# Fitting a nanobody to a DUF5659 protein

A tyrosine near the end of the target's chain stands out at this site, offering a broad ring for packing and a hydroxyl for hydrogen bonding. The target is a DUF5659 domain-containing protein from Ignavibacteriota, possibly just one domain of it, and the binder is a nanobody.

Target sequence: MYKTKDFYLTAVLVLQGYKIKEHINENNKSVFYFEDSEGLRALVQDYFYDKVRVSPHQFQTSIKTVKALMYN

Starting nanobody: QVQLQESGGGLVQAGGSLRLSCAASGNIDNILDTGWYRQAPGKEREFVASIDSDGEIDYADSVKGRFTISRDNAKNTVYLQMNSLKPEDTAVYYCAVIRLVPGGGFEVDGYWGQGTQVTVSS

Modelled complex:
Amino acid sequence: MYKTKDFYLTAVLVLQGYKIKEHINENNKSVFYFEDSEGLRALVQDYFYDKVRVSPHQFQTSIKTVKALMYN
Amino acid sequence: QVQLQESGGGLVQAGGSLRLSCAASGNIDNILDTGWYRQAPGKEREFVASIDSDGEIDYADSVKGRFTISRDNAKNTVYLQMNSLKPEDTAVYYCAVIRLVPGGGFEVDGYWGQGTQVTVSS
């Protein structure tokens, strides 16, 4: 499992079709879990190197998806 | 820490109106989203409405045209104006926020209010 606390990285992963497998609270902070893969790891690297480009509307939709999960 | 205090619930006849308030206090500078959720007995909690830090608003289909979410930044309060109420709107209504945790890591946390009962009689 790949995990991250980065809300915006999570939204980018969701935008690209990766599914959040689990959401938990650690010390009152959200942690998001994904099934690990080579494709996921490549996207995470691209994110941290500022190589990701996204449609603004698609990004807004993925942000809503992550927020909805936090409320569940 | 964030504290949320809901108010404005009560008993109302079908066709009536209520306004719910959600007052936020504590470390509230980085709120990304405030939402209203409701839970009827024996049912799962469901989304009602939300307003984010940029003022973007979303509604559940079941309440569009009847409910209006708004925010008063001076009072750190989010409102839910509920018009044309139906017995199906009977539920405990919860306010919730998502906040960016200070520190620059883009971590988030969430907070819930205690809930306020809305009962719509026929």
């Amino acid at each position: 499992m790949y995990k991250t606390k980065d809300f915006y990285l999570t939204a980018v992963l969701v935008l690209q079709g990766y599914k959040i497998k689990e959401h938990i609270n650690e010390n009152n902070k959200s942690v998001f879990y994904f099934e690990d893969s080579e494709g996921l790891r490549a996207l995470v690297q691209d994110y941290f190197y500022d190589k990701v480009r996204v449609s603004p509307h698609q990004f807004q939709t993925s942000i809503k998806t992550v927020k909805a999960l936090m409320y569940n | 820490q964030v504290q949320l205090q809901e108010s404005g619930g009560g008993l109302v006849q079908a066709g009536g109106s209520l306004r719910l308030s959600c007052a936020a206090s504590g470390n509230i500078d980085n709120i990304l989203d405030t939402g209203w959720y409701r839970q009827a007995p024996g049912k799962e909690r469901e989304f009602v409405a939300s307003i984010d830090s940029d003022g973007e608003i979303d509604y559940a289909d079941s309440v569009k045209g009847r409910f209006t979410i708004s925010r008063d930044n001076a009072k750190n309060t989010v409102y839910l104006q509920m018009n044309s109420l139906k017995p199906e709107d009977t539920a405990v209504y919860y306010c919730a926020v998502i906040r960016l945790v200070p520190g620059g890591g883009f971590e988030v946390d969430g907070y819930w209010g205690q809930g306020t009962q809305v009962t719509v009689s026929s």

Numbering runs sequentially along each chain, not by an antibody scheme. All structures here are computed, and every effect comes from scoring a predicted interface rather than from measurement.

That tyrosine, Y71, initially meets the binder's Y37, A96, I98 and W112. The binder's CDR3 loop also forms backbone hydrogen bonds with target F7 and S30, while its acidic residues pair with target K29, K64 and K67. Each design mutates the best design so far.

## CDR3 along the target's helices and strands

What happens with D to E at position 33, D to E at 109 and G to L at 110? The modelled interface improves, and all three mutations are carried forward. E33 keeps the salt bridge to target K67 and the hydrogen bond to Y71, while the longer E109 reaches target K29 as well as N28. G110 only grazed N28, but leucine packs against target N25, M70 and Y71, and its backbone hydrogen-bonds to N28. That added packing may explain the gain, though no mutation is tested alone.

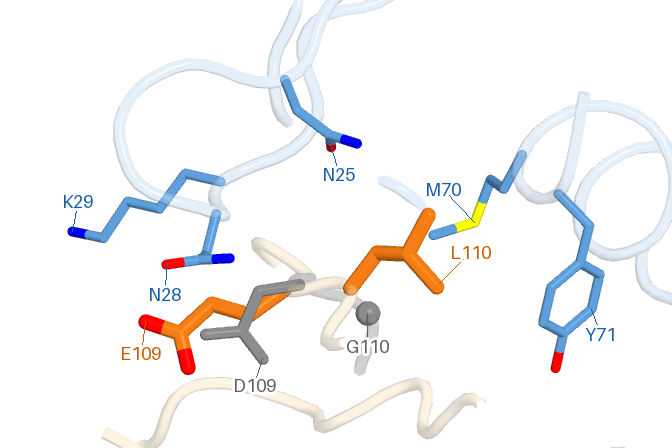
G to L at 110 and D to E at 109 near target N25, N28, K29, M70 and Y71, with old side chains gray, new ones orange and target residues blue. Throughout, dashed lines are the polar contacts of just the one model drawn; the text counts only contacts that most of the models share.

How does the binder fare with I to L at position 98 and Y to W at 111? Predicted binding is weaker, so neither is kept. L98 still touches target K67 and M70 but loses Y71, whereas W111 rests on target N28 as the tyrosine did. Isoleucine's branching may fit this spot better.

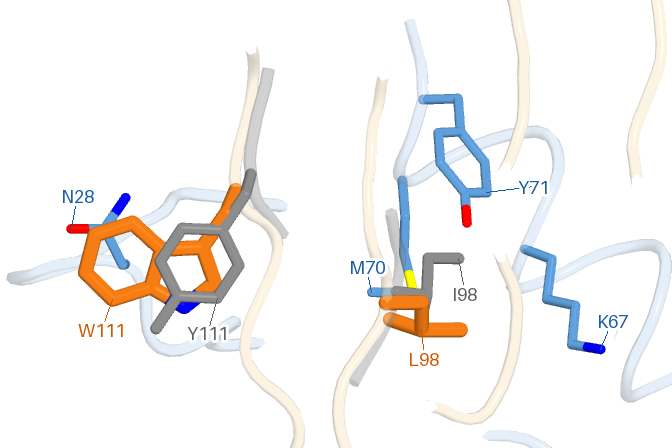
I to L at 98 and Y to W at 111, with target N28, K67, M70 and Y71.

What about G to R at position 105, F to Y at 106 and L to G at 110? The calculation disfavors this design, and it is dropped. R105 hardly reaches target D6, and Y106 repeats the phenylalanine's contacts with target D6, F7 and Y8. G110 keeps a backbone bond to target N28 but gives up the packing on N25, M70 and Y71, the likeliest cost.

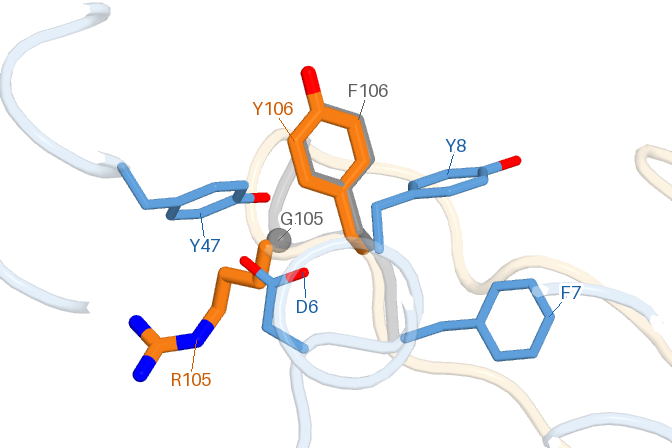
F to Y at 106 and G to R at 105, with target D6, F7, Y8 and Y47.

Now take I to V at position 98 and E to D at 109: what follows? The modelled interface deteriorates sharply, leaving no reliable pose, and the pair is discarded. Both side chains get shorter, which could weaken the hold of 98 on target K67, M70 and Y71 and of 109 on N28 and K29. The starting design does dock with D109, so aspartate there is not prohibitive in itself.

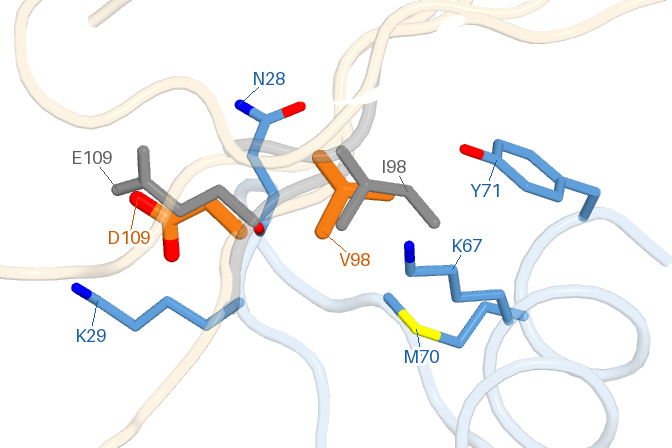
I to V at 98 and E to D at 109, with target N28, K29, K67, M70 and Y71.

What comes of L to V at position 100, F to E at 106 and E to D at 107? They are predicted to impair binding severely and are not kept. L100 had only brushed target Y8, but F106 lay against D6 and Y8, and E107 formed a salt bridge with K29. The new complex is too uncertain to read, though replacing a ring with an acid beside the target's acidic D6 is a plausible problem.

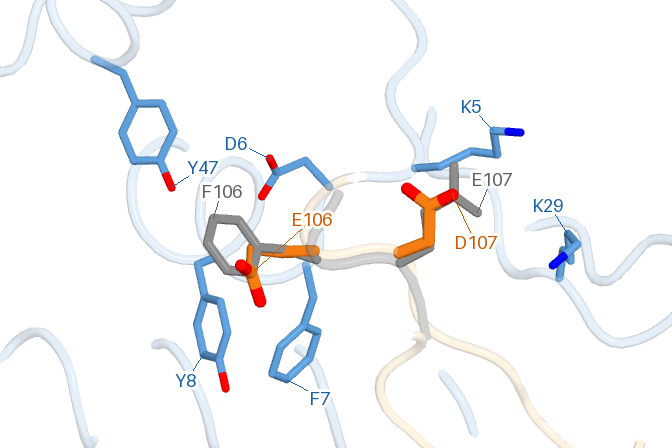
F to E at 106 and E to D at 107, with target K5, D6, F7, Y8, K29 and Y47.

## Around Y71 and its neighbors

How do G to D at position 35, A to T at 96 and Y to G at 111 perform? The design is far inferior by the score and is set aside. D35 and T96 each gain a hydrogen bond to target Y71, but the binder's E33 loses its own. V108 also leaves target F32 and M70, and position 111 leaves N28. Larger polar groups may crowd the tyrosine, so new hydrogen bonds need not mean a better fit.

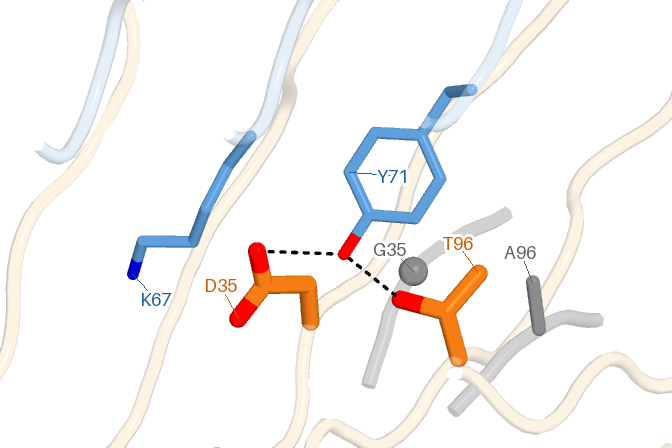
A to T at 96 and G to D at 35, with target K67 and Y71.

And D to F at position 52 with V to I at 108? Predicted binding is much weaker, with no dependable pose, so both are dropped. V108 already sat against target F7, F32 and M70, with its backbone bonded to S30, and may have no room to grow. The other mutation removes an acid from the edge of target K67, which could also matter.

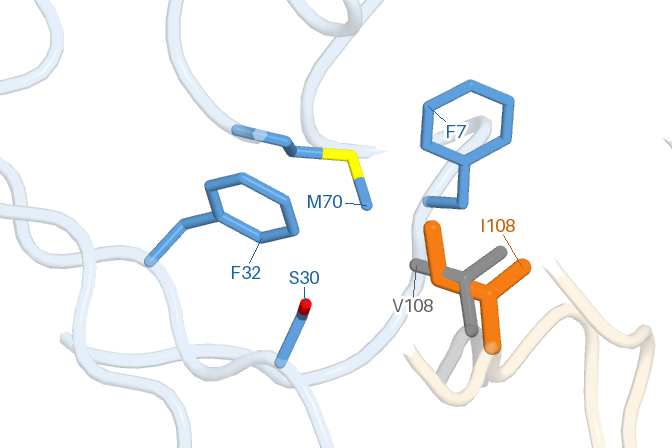
V to I at 108, with target F7, S30, F32 and M70.

What is the effect of I to T at position 28, E to S at 56 and L to Q at 110? The score is about level, and the best design so far stays. Position 28 has no steady target contact either way, and S56 forfeits a salt bridge to target K64. Q110 loses packing on target Y71 but still touches M70, hydrogen-bonding to its backbone and to N25. This partly polar spot seems to accept glutamine too, although gains and losses may be cancelling.

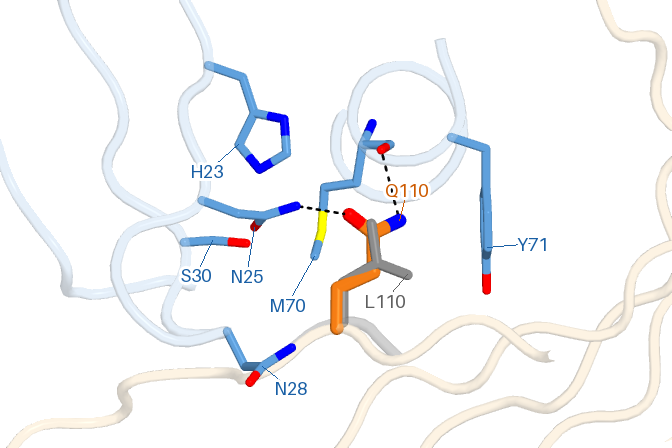
L to Q at 110, with target H23, N25, N28, S30, M70 and Y71.

## The CDR3 contacts from Y8 to N28

Where do F to L at position 106 and Y to P at 111 lead? The calculation strongly disfavors them and cannot place the binder with confidence, so neither stays. Leucine lacks the flat ring that lay on target D6 and Y8. Proline removes the ring beside target N28 and constrains the backbone, and either mutation could be responsible.

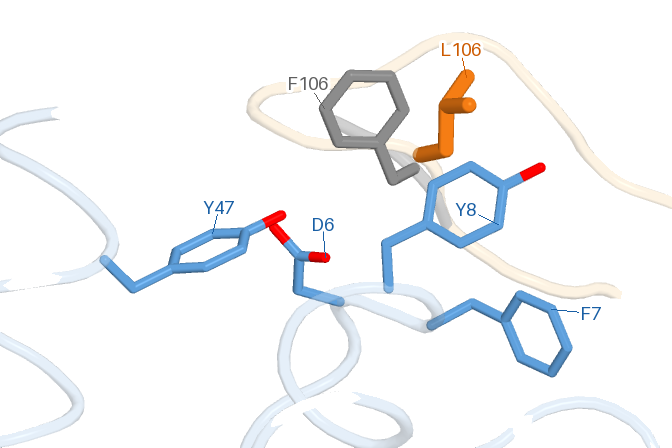
F to L at 106, with target D6, F7, Y8 and Y47.

What results from I to W at position 98, L to V at 100 and Y to E at 111? The modelled interface deteriorates badly, and the design is discarded. Tryptophan may be too bulky for the space isoleucine fills against target K67, M70 and Y71. With no trustworthy pose, that cannot be separated from shortening 100 near target Y8 or adding charge at 111 beside N28.

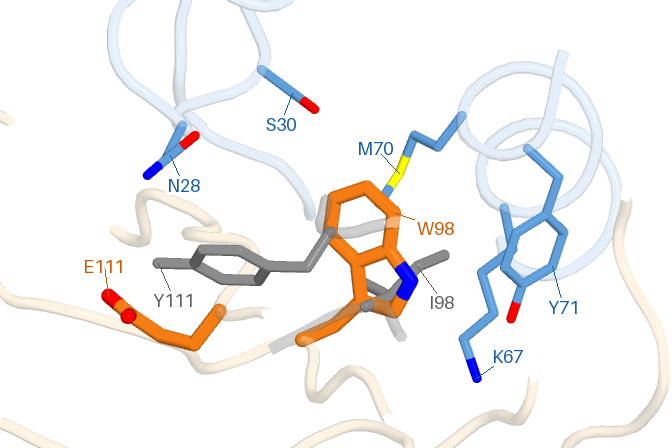
I to W at 98 and Y to E at 111, with target N28, S30, K67, M70 and Y71.

How does L to P at position 32 work out alongside E to R at 109? This pair is predicted to impair binding greatly, yields no convincing complex and is dropped. E109 lay against target N28 and K29, where arginine would bring like charges together. The binder's L32 only skimmed target F7 and K67, but proline could distort CDR1.

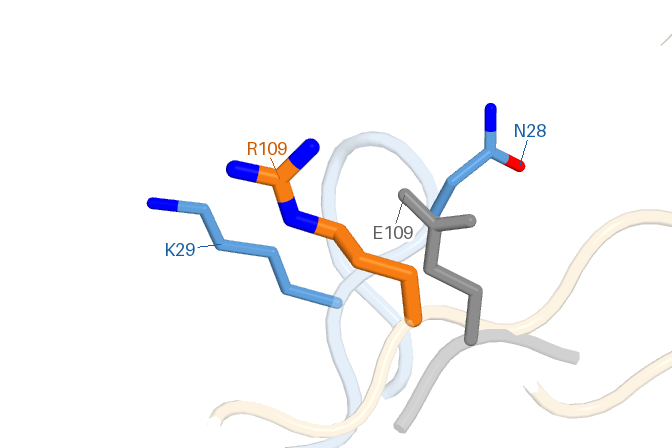
E to R at 109, with target N28 and K29.

## The helix lysines and the bend of CDR3

What do L to E at position 32, G to R at 105 and V to A at 108 bring? Predicted binding is stronger, and this becomes the best design so far. E32 turns a glancing contact into a salt bridge with target K67, and R105 now pairs with target D6 and packs on F48. A108 gives up target F7 and F32 but retains M70 and the backbone bond to S30, while the binder's L100 settles onto F7. Charge pairing probably helps, though R105 made no such bridge in its earlier design.

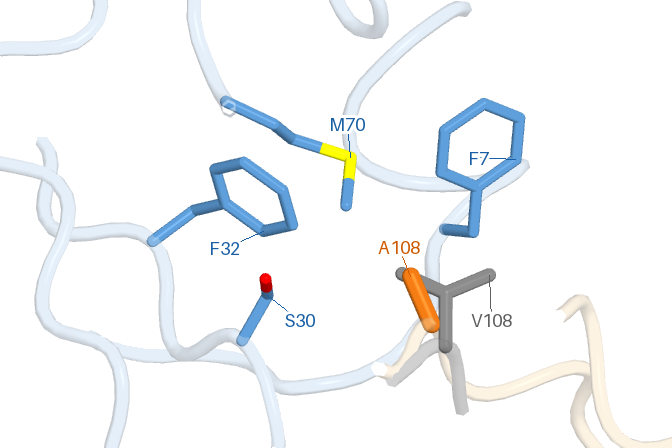
V to A at 108, with target F7, S30, F32 and M70.

What changes with D to E at position 58 and G to P at 104? The design is superior by the score, and both mutations are retained. D58 no longer holds target K64 as it did at the start, and the longer glutamate restores that salt bridge. Position 104 makes no steady target contact before or after, so any benefit from proline might come from stiffening the loop.

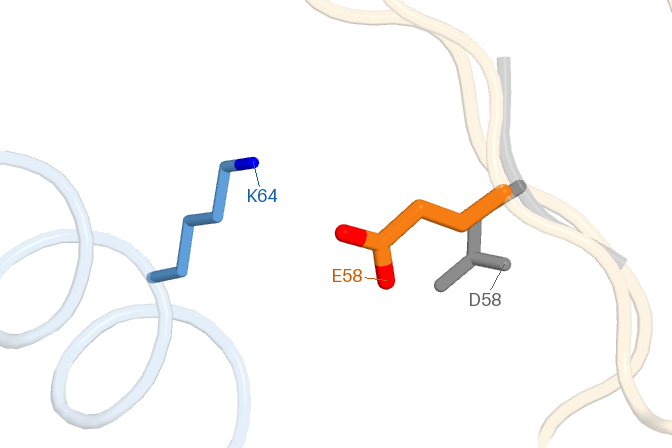
D to E at 58, with target K64.

How about E to P at position 33, L to P at 100 and E to D at 109? The calculation heavily disfavors the set, giving no credible pose, and it is left behind. Proline cannot reproduce E33's bonds to target K67 and Y71, and at 100 it may disturb the packing on F7. D109 also has less reach toward target N28 and K29.

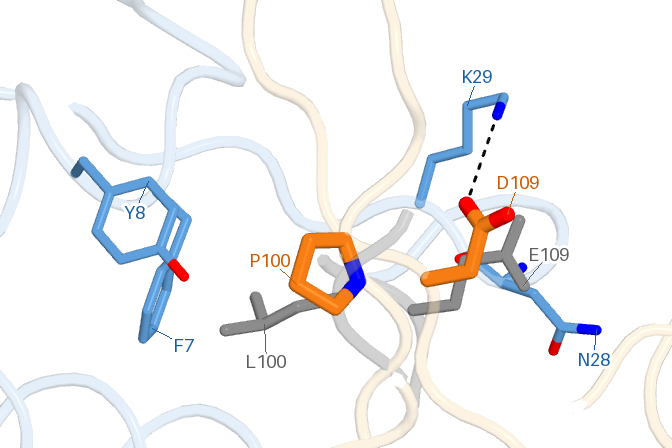
E to D at 109 and L to P at 100, with target F7, Y8, N28 and K29.

What follows from I to Q at position 98, L to F at 100 and L to F at 110? Predicted binding is far weaker, the placement is uncertain, and none is kept. Glutamine puts a polar group where isoleucine packed on target K67, M70 and Y71. The new rings may also overfill the leucines' places, against target F7 for 100 and N25, M70 and Y71 for 110.

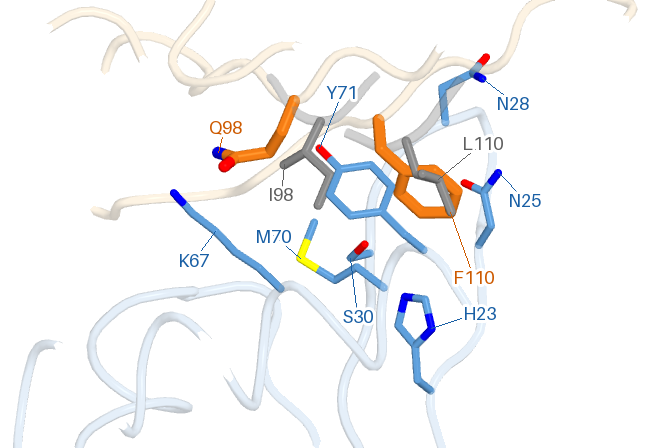
L to F at 110 and I to Q at 98, with target H23, N25, N28, S30, K67, M70 and Y71.

How does the interface respond to R to V at position 105 and Y to D at 111? These mutations are predicted to improve binding and are carried forward. V105 still touches target D6 but loses F48, and D111 scarcely meets target N28. The binder's Q1 now packs on N28 and E109 hydrogen-bonds to it, while L110 loses its backbone bonds to target N25 and N28. These exchanges do not clearly explain the gain.

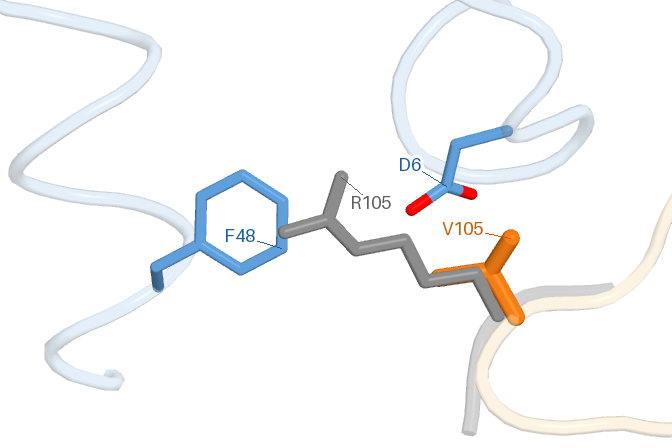
R to V at 105, with target D6 and F48.

## The whole interface

The design with V105 and D111 is the best overall, far superior to the start by the score and with a confidently predicted interface.

Final nanobody: QVQLQESGGGLVQAGGSLRLSCAASGNIDNIEETGWYRQAPGKEREFVASIDSDGEIEYADSVKGRFTISRDNAKNTVYLQMNSLKPEDTAVYYCAVIRLVPGPVFEAELDWGQGTQVTVSS

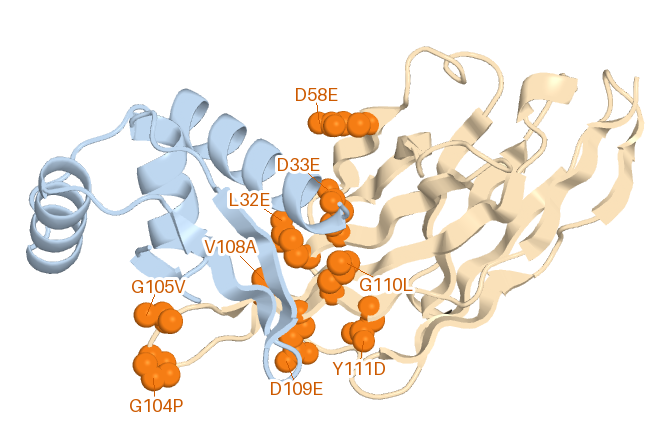
The final complex, with the target pale blue, the binder pale orange and side chains that differ from the start as orange spheres.

What does this target want from a binder? The predictions favor close packing around its M70 and Y71, supplied by binder I98 and L110, with Y37, A96 and W112 also lining the tyrosine. They favor glutamates facing its lysines: 32 and 33 for K67, 56 and 58 for K64, and 109 for K29. CDR3 keeps backbone bonds from 106 to target F7 and from 108 to S30, with phenylalanine at 106 against Y8, leucine at 100 against F7 and a small side chain at 108.

The calculation disfavors designs that replace I98, remove the ring at 106, crowd Y71 with polar groups, enlarge 108, shorten or reverse the charge of E109, or put proline at 32, 33, 100 or 111. Every design changes several positions at once, so these preferences remain inferences.